Reading the interface of a minibinder designed against DsrE

The starting design is a helical minibinder of 94 residues, modelled with its first and third helices lying against the sulfur reduction protein DsrE. Structures and outcomes here are computed rather than measured, with the effect of each edit inferred from how a structure prediction model scores the interface.

Target sequence: MKLGFVVRTGPYTSQNIDTAYELAKRALAKGHSVEIFLYEDGVLSMNKYINSPDERNIAGRMSELIQSGARITGCGLCAKFRGIKKDMIIENTKLSGMAVLSKLVETSDKVITLSF

Starting binder sequence: QSIEEIMNEFIEELEIVVMFFNPREVERLKRKLREGFERIRNLPNLTRADIDRFRRNSRTFIRIMRIISIPENVEAEVRELFREFLEEIERRHA

Modelled complex:
Amino acid sequence: MKLGFVVRTGPYTSQNIDTAYELAKRALAKGHSVEIFLYEDGVLSMNKYINSPDERNIAGRMSELIQSGARITGCGLCAKFRGIKKDMIIENTKLSGMAVLSKLVETSDKVITLSF
Amino acid sequence: QSIEEIMNEFIEELEIVVMFFNPREVERLKRKLREGFERIRNLPNLTRADIDRFRRNSRTFIRIMRIISIPENVEAEVRELFREFLEEIERRHA
């Protein structure tokens, strides 16, 4: 089974990325495929400089999901409007456009949108 | 040119509408849709499977418009364009 996530809100001001992380982690552990598209403020969760030495280390959590087989892509235009450059994103993630979102929607058995 | 390539061109145009949302870009999207429909209409050997795939791709396009919060009136216009074209293509292959 393939789960697609579209996260539209940023870390720390919304729990959506935390919810996506917990659901994706469990899905990957059960042998499901996971793809995450970060849209609007959601692209902040792929910024490798947004981390915490304690709980809710967002960059560490995204890296954990990738190491478990998740595919994580952020909206390039959204990143541009937020000053996020390519050298600021987490290893093995990428910035792309709506074609990736379209593919996620077409190939996922379930699409979970986390927004305001 | 394949249906998938034409649909990808529609998606690229949707990106422009999001970036520069205004009536001109919405009209450009509608024009690109109609041009793409004409190219699909002229494809040789359209099969039932091709039409079914296009119908699924059209629903995906509308779903994406909702996911990215395109205004409902623009979505409704685009949905009607797809509906009209699908009825035409299905009638020709009935």

On the binder's first helix, Glu4 forms a salt bridge with target Lys103, Ile11 rests on target Met98 and Ser102, Glu15 lies against that same methionine, and Met19 reaches target Leu77 and Phe81. On the third helix, Thr60 meets target Val105 and Glu106, Arg63 lies across target Val105 and Val111, Ile64 touches target Ser102, and Ile68 sits against target Tyr39 and Met98. Target Arg8 has a backbone hydrogen bond with binder Ile67 and also hydrogen bonds to Ser69 in the binder's following loop.

All edits are in the binder. Each trial is made from, and compared with, the parent sequence, meaning the best design so far.

Trial 1 combines Glu15Tyr and Ser69Gln, and predicted binding is reduced. The variant cannot be placed reliably on DsrE, so only the old contacts offer clues. A tyrosine ring may fit poorly beside target Met98, and glutamine may be too long to reproduce serine's hydrogen bond to target Arg8.

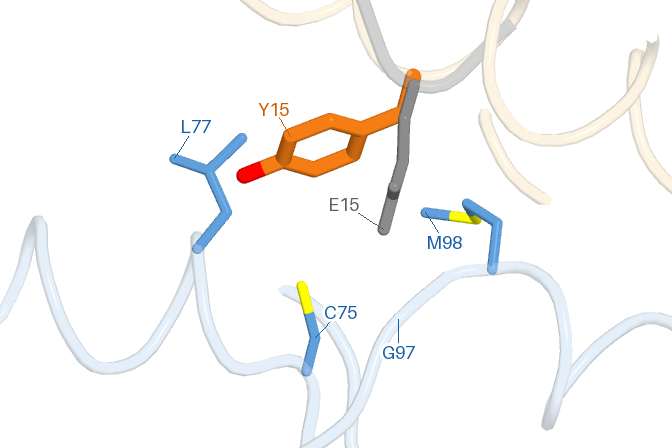
Glu15Tyr is laid onto the parent's pose near target Leu77 and Met98, with the old side chain gray, the new one orange and target residues blue. Here and below, any dashes link polar atoms that lie close in one sampled model; the text counts only contacts that most of the models share.

Trial 2 makes Glu15Gln and Ile67Gln, for a large predicted loss. No dependable arrangement of the complex emerges. The first edit removes a charge while keeping nearly the same shape, and the second puts a polar amide near hydrophobic target residues such as Val6 and Leu101. Glutamine could in principle keep the backbone hydrogen bond with target Arg8, so any harm at 67 probably starts with the side chain.

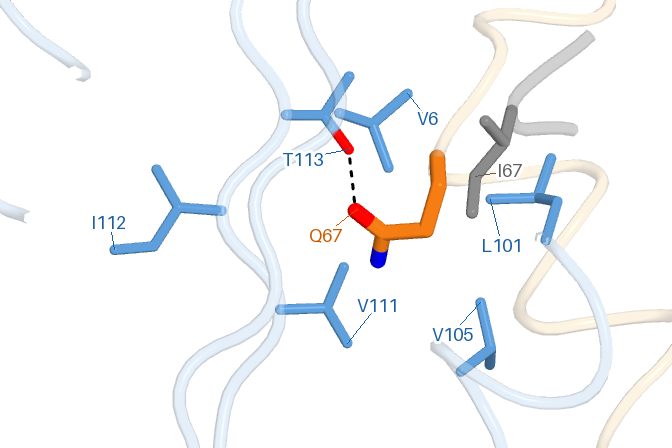
Ile67Gln is shown with target Val6, Leu101, Val105 and Val111.

Trial 3, with Glu4Arg and Ile67Ser, is far inferior by the score. Its binding mode is uncertain, but both edits have plausible costs. Arginine puts a positive charge where glutamate pairs with target Lys103, and serine offers the hydrophobic surface near position 67 very little to pack against.

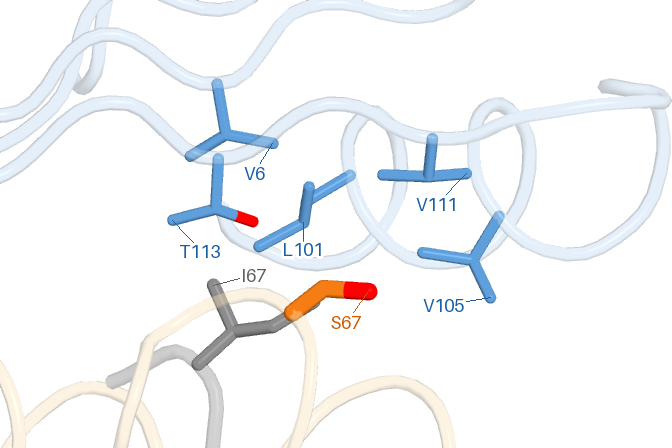
Ile67Ser appears among target Val6, Leu101, Val105 and Thr113.

In trial 4, Ile64Pro and Ile68Val are computed to be strongly unfavorable. The model finds no convincing placement. Proline lacks the backbone NH that a helix needs and may distort the third helix where it meets target Ser102. Valine shortens the side chain facing target Tyr39 and Met98, but its effect cannot be separated from the proline's.

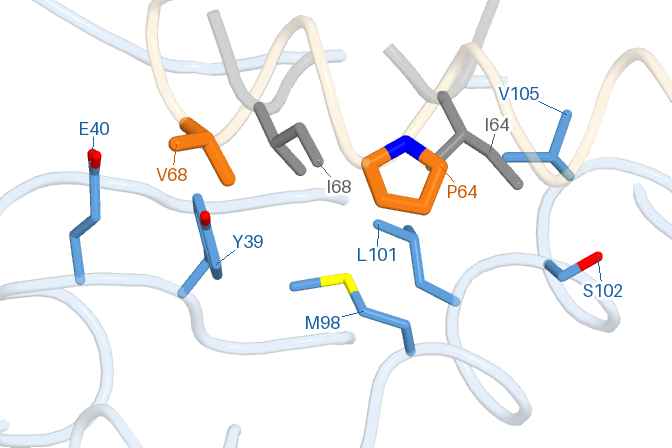
Ile68Val and Ile64Pro are overlaid on the parent's pose beside target Tyr39, Met98, Leu101 and Ser102.

Trial 5 pairs Arg63Asn with Ser69Gln and gives a predicted loss. The new contacts are too uncertain to read. Arginine has a long hydrocarbon stem that can lie over target Val105 and Val111, which the short, polar asparagine is unlikely to imitate. The loop's hydrogen bond to target Arg8 is also at risk again.

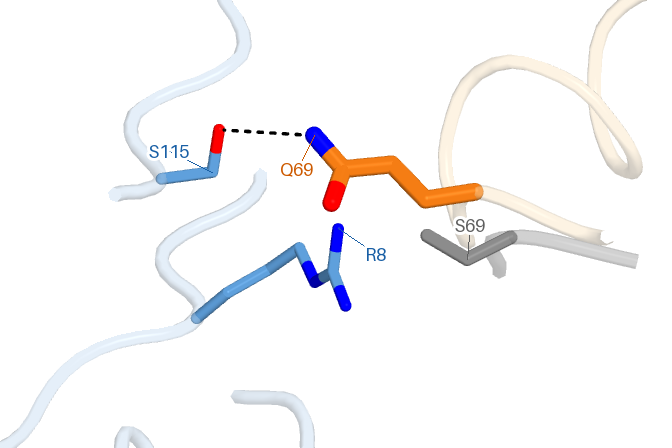
Ser69Gln is drawn with target Arg8 and Ser115.

Trial 6 introduces Glu4Leu and Ile67Asn, and predicted binding is greatly reduced. This variant also lacks a trustworthy placement. Leucine cannot form the salt bridge with target Lys103, and asparagine is polar despite being near isoleucine in size. Glutamine, serine and asparagine at 67 all accompany large losses, suggesting a need for a hydrophobic side chain, although none is tested alone.

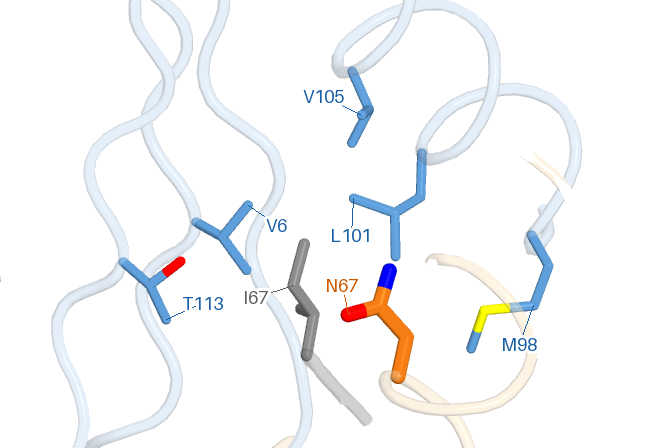
Ile67Asn is superimposed on the parent's pose near target Val6, Leu101 and Val105.

Trial 7 brings together Glu4Tyr, Ile11Gln, Arg63Phe and Ile68Phe, and the result is inferior by the score. Without a reliable model of the complex, blame is hard to assign. The edits remove the charge that pairs with target Lys103, make a contact with target Met98 polar, and add rigid rings that may crowd the third helix's contact surface. The starting design is still the parent sequence.

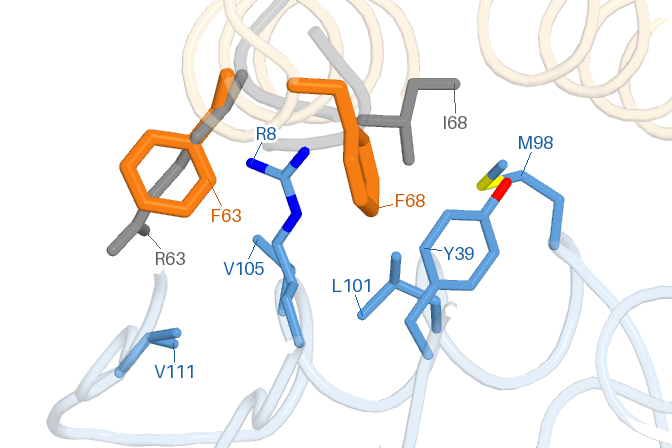
Ile68Phe and Arg63Phe are shown against target Tyr39, Met98, Val105 and Val111.

Trial 8 makes Thr60Ile and Ile68Thr, for a predicted gain. Both positions keep their partners: target Val105 and Glu106 for residue 60, and target Tyr39 and Met98 for residue 68. The new contacts arise elsewhere, as binder Val18, Met19 and Phe20 meet target Tyr39, Cys78 and Phe81, respectively. Perhaps the smaller threonine at 68 lets the end of the first helix settle closer, though isoleucine's extra hydrophobic surface at 60 could also contribute. Both edits enter the parent sequence.

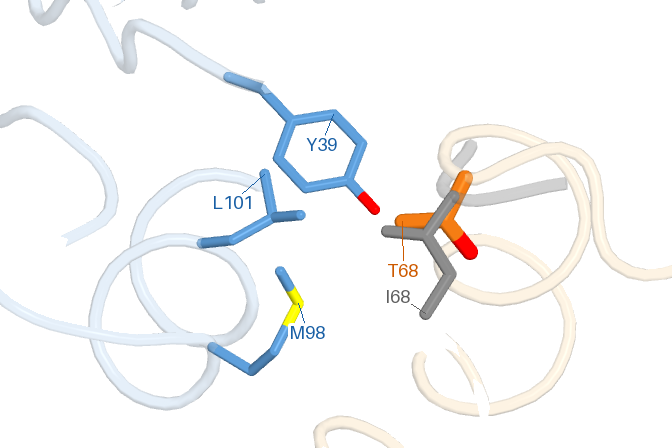
Ile68Thr is pictured beside target Tyr39, Met98 and Leu101.

Trial 9 applies Arg63Val, Ile67Gln, Thr68Ile and Ser69Leu, a set computed to be highly unfavorable. The binder no longer has a well-defined position on the target. In the parent sequence, Ile67 rests against target Val6, which supports a hydrophobic role that glutamine would fill poorly. In addition, leucine's side chain cannot hydrogen bond to target Arg8, valine has less reach than arginine, and position 68 regains its former bulk.

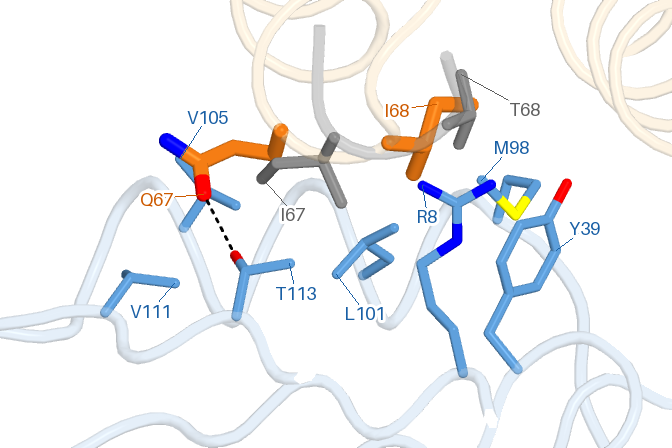
Ile67Gln and Thr68Ile appear with target Arg8, Tyr39, Met98 and Leu101.

With Ile11Leu and Val18Ala in trial 10, predicted binding is greatly improved. Leu11 touches target Met98 and Ser102, whereas the parent's isoleucine reaches only the methionine. Ala18 merely grazes target Tyr39 and Met98, giving up valine's firmer contact with the tyrosine, yet binder Ile64 gains packing against target Met98 and Leu101. Moving the branch at 11 and trimming 18 may let both helices seat more snugly. The edits share the credit, and both are carried forward.

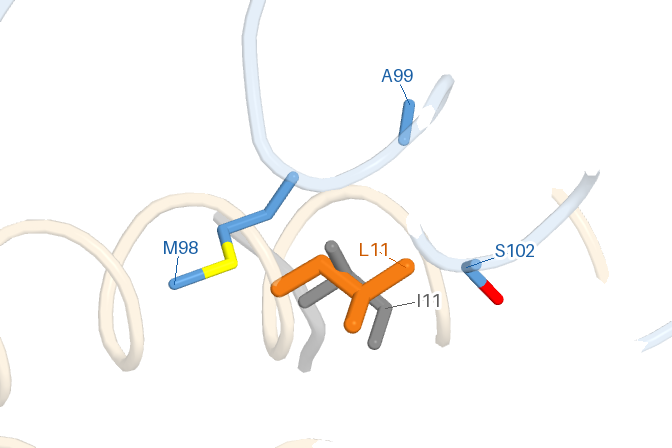
Ile11Leu is shown next to target Met98, Ala99 and Ser102.

Trial 11 tests Phe20Met and Ile60Gly, which produce a predicted loss. The loop residue Phe20 lies against target Phe81 in the parent sequence, and Ile60 covers target Ser102, Val105 and Glu106. Neither replacement keeps a consistent hold on DsrE. The likely costs are the missing ring-to-ring contact and the uncovered surface at 60, where glycine may also loosen the helix.

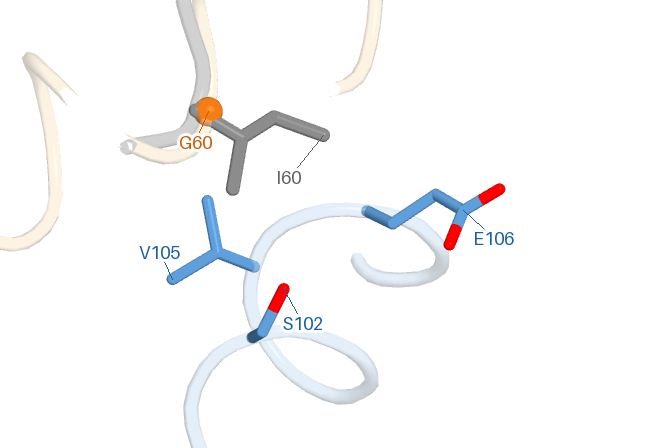
Ile60Gly is drawn with target Ser102, Val105 and Glu106.

Trial 12 combines Met19Phe and Arg63Leu, leaving predicted binding essentially unchanged. Phe19 retains methionine's contacts with target Leu77 and Cys78 and adds target Phe81, while Leu63 loses target Val111 and only brushes target Val105. Elsewhere, binder Glu15 gains a hydrogen bond to the backbone of target Met98, and binder Ile67 slips off target Val6. These effects may cancel, or each may be small. Neither edit is kept.

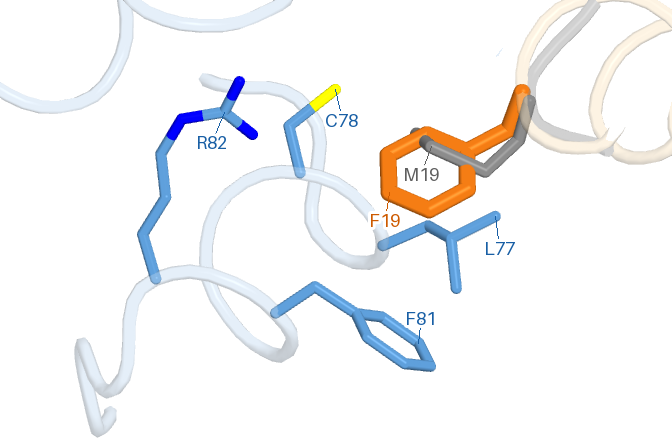
Met19Phe appears alongside target Leu77, Cys78 and Phe81.

Trial 13 carries Glu15Leu, Met19Gln, Phe20Ile and Ile60Gln, and it is far inferior by the score. The local contacts do not explain this well. Leu15 adds target Cys75, Gln19 hydrogen bonds to target Tyr39, Ile20 still meets target Phe81, and Gln60 hydrogen bonds to target Ser102. However, binder Leu11 loses target Ser102 and binder Ile64 loses target Met98. The new hydrogen bonds may not repay that lost packing and the cost of taking polar amides out of water.

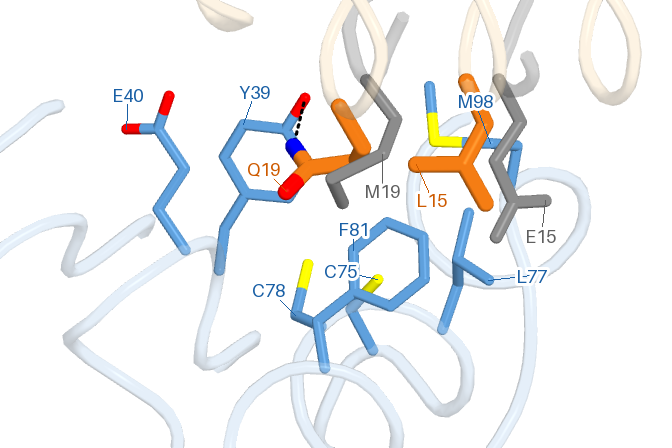
Met19Gln and Glu15Leu are shown with target Tyr39, Cys75, Leu77, Phe81 and Met98.

Trial 14 makes Leu11Met, Met19Phe, Arg56Lys and Thr68Asp, with a large predicted loss. Positions 11 and 19 keep their partners, and Lys56 on the third helix preserves arginine's salt bridge with target Glu106. Asp68 hydrogen bonds to target Tyr39 but brings its negative charge close to target Glu40, making repulsion the leading suspect. Binder Ile64 and Ile67 also lose their contacts with target Met98 and Val6, respectively.

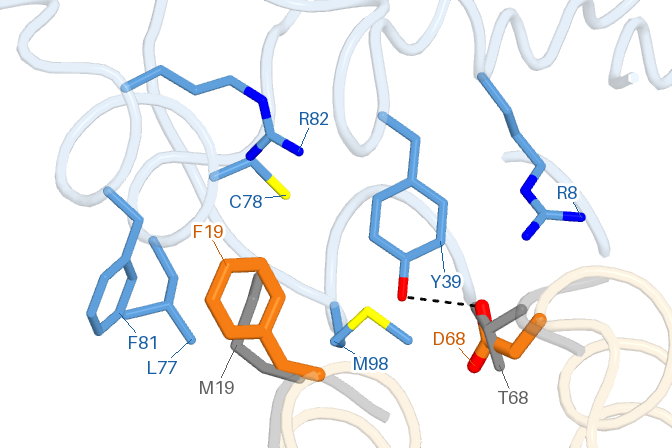
Met19Phe and Thr68Asp are displayed among target Tyr39, Leu77, Cys78, Phe81 and Met98.

In trial 15, Met19Phe, Asn57Phe, Ile60Thr and Ile64Leu are computed to be favorable. Phe19 adds target Phe81 to its contacts with target Leu77 and Cys78. Thr60 covers the same residues as isoleucine while also hydrogen bonding to target Glu106, which suits that partly polar surface. Leu64 stays on target Met98, Leu101 and Ser102, and binder Leu14 now reaches the methionine too. Phe57, on the third helix, only skims target Glu106, where asparagine has no lasting contact. No single edit can be credited, and all of them join the parent sequence.

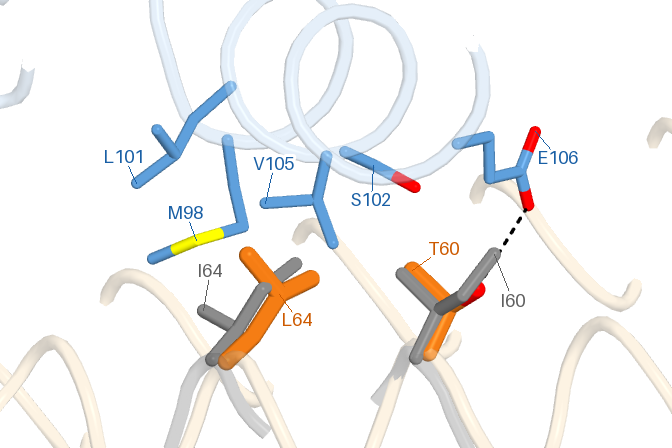
Ile64Leu and Ile60Thr are drawn against target Met98, Leu101, Ser102, Val105 and Glu106.

Trial 16 pairs Glu15Arg with Thr68Ile, and predicted binding is sharply reduced. Arg15 keeps target Met98 and adds target Leu77, Ile68 touches target Tyr39 just as threonine does, and binder Leu14 loses target Met98. These modest shifts hardly account for so large a drop. Charge reversal at 15 or added bulk at 68 could be responsible, and the parent sequence stands.

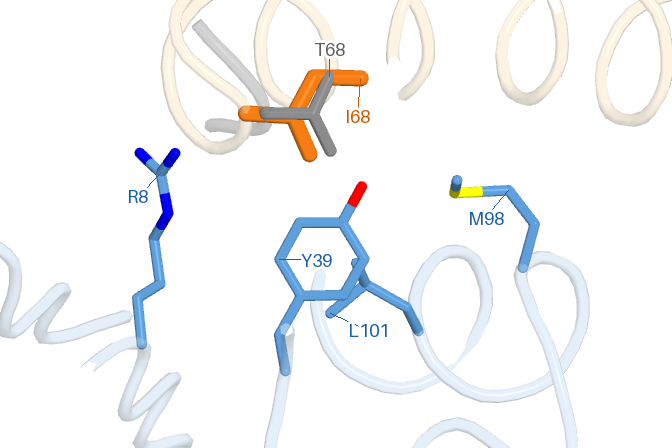
Thr68Ile is shown near target Arg8, Tyr39, Met98 and Leu101.

The best design overall comes from trial 15 and is far superior to the start by the score, with a confidently predicted interface. It carries Ile11Leu, Val18Ala, Met19Phe, Asn57Phe, Ile64Leu and Ile68Thr, while position 60 is back to its original threonine.

Final binder sequence: QSIEEIMNEFLEELEIVAFFFNPREVERLKRKLREGFERIRNLPNLTRADIDRFRRFSRTFIRLMRITSIPENVEAEVRELFREFLEEIERRHA

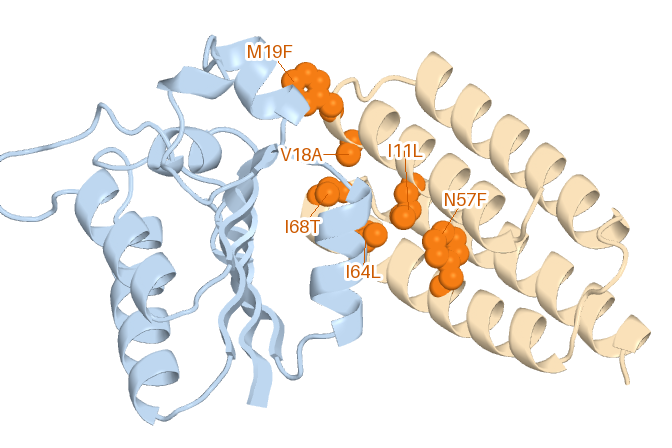
The whole final complex has the target in pale blue and the binder in pale orange, with side chains that differ from the start as orange spheres.

Against DsrE, the predictions favor aliphatic side chains gathered around target Met98, supplied here by binder Leu11, Leu14 and Leu64, with a small alanine at 18. Binder Phe19 covers target Leu77, Cys78 and Phe81, and binder Phe20 joins it on that ring. Position 67 appears to need a hydrophobic side chain facing target Val6, and it shares the hydrogen bonding to target Arg8 with a small serine at 69. A compact, neutral threonine is favored at 68 beside target Tyr39, and a beta-branched threonine or isoleucine at 60 over target Val105 and Glu106. Binder Glu15 is worth keeping, since every variant replacing it fares worse, while Arg63, lying on target Val105, gives way to leucine without net cost in one combination.

The predictions disfavor variants with polar residues at 67, negative charge or extra bulk at 68, longer side chains at 69, glutamine at 19 and 60, or proline or glycine on the third helix's contact face. Because every trial changes several residues, these preferences are inferences from combinations. Taken together, they favor a close hydrophobic fit across both helices over extra hydrogen bonds gained at its expense.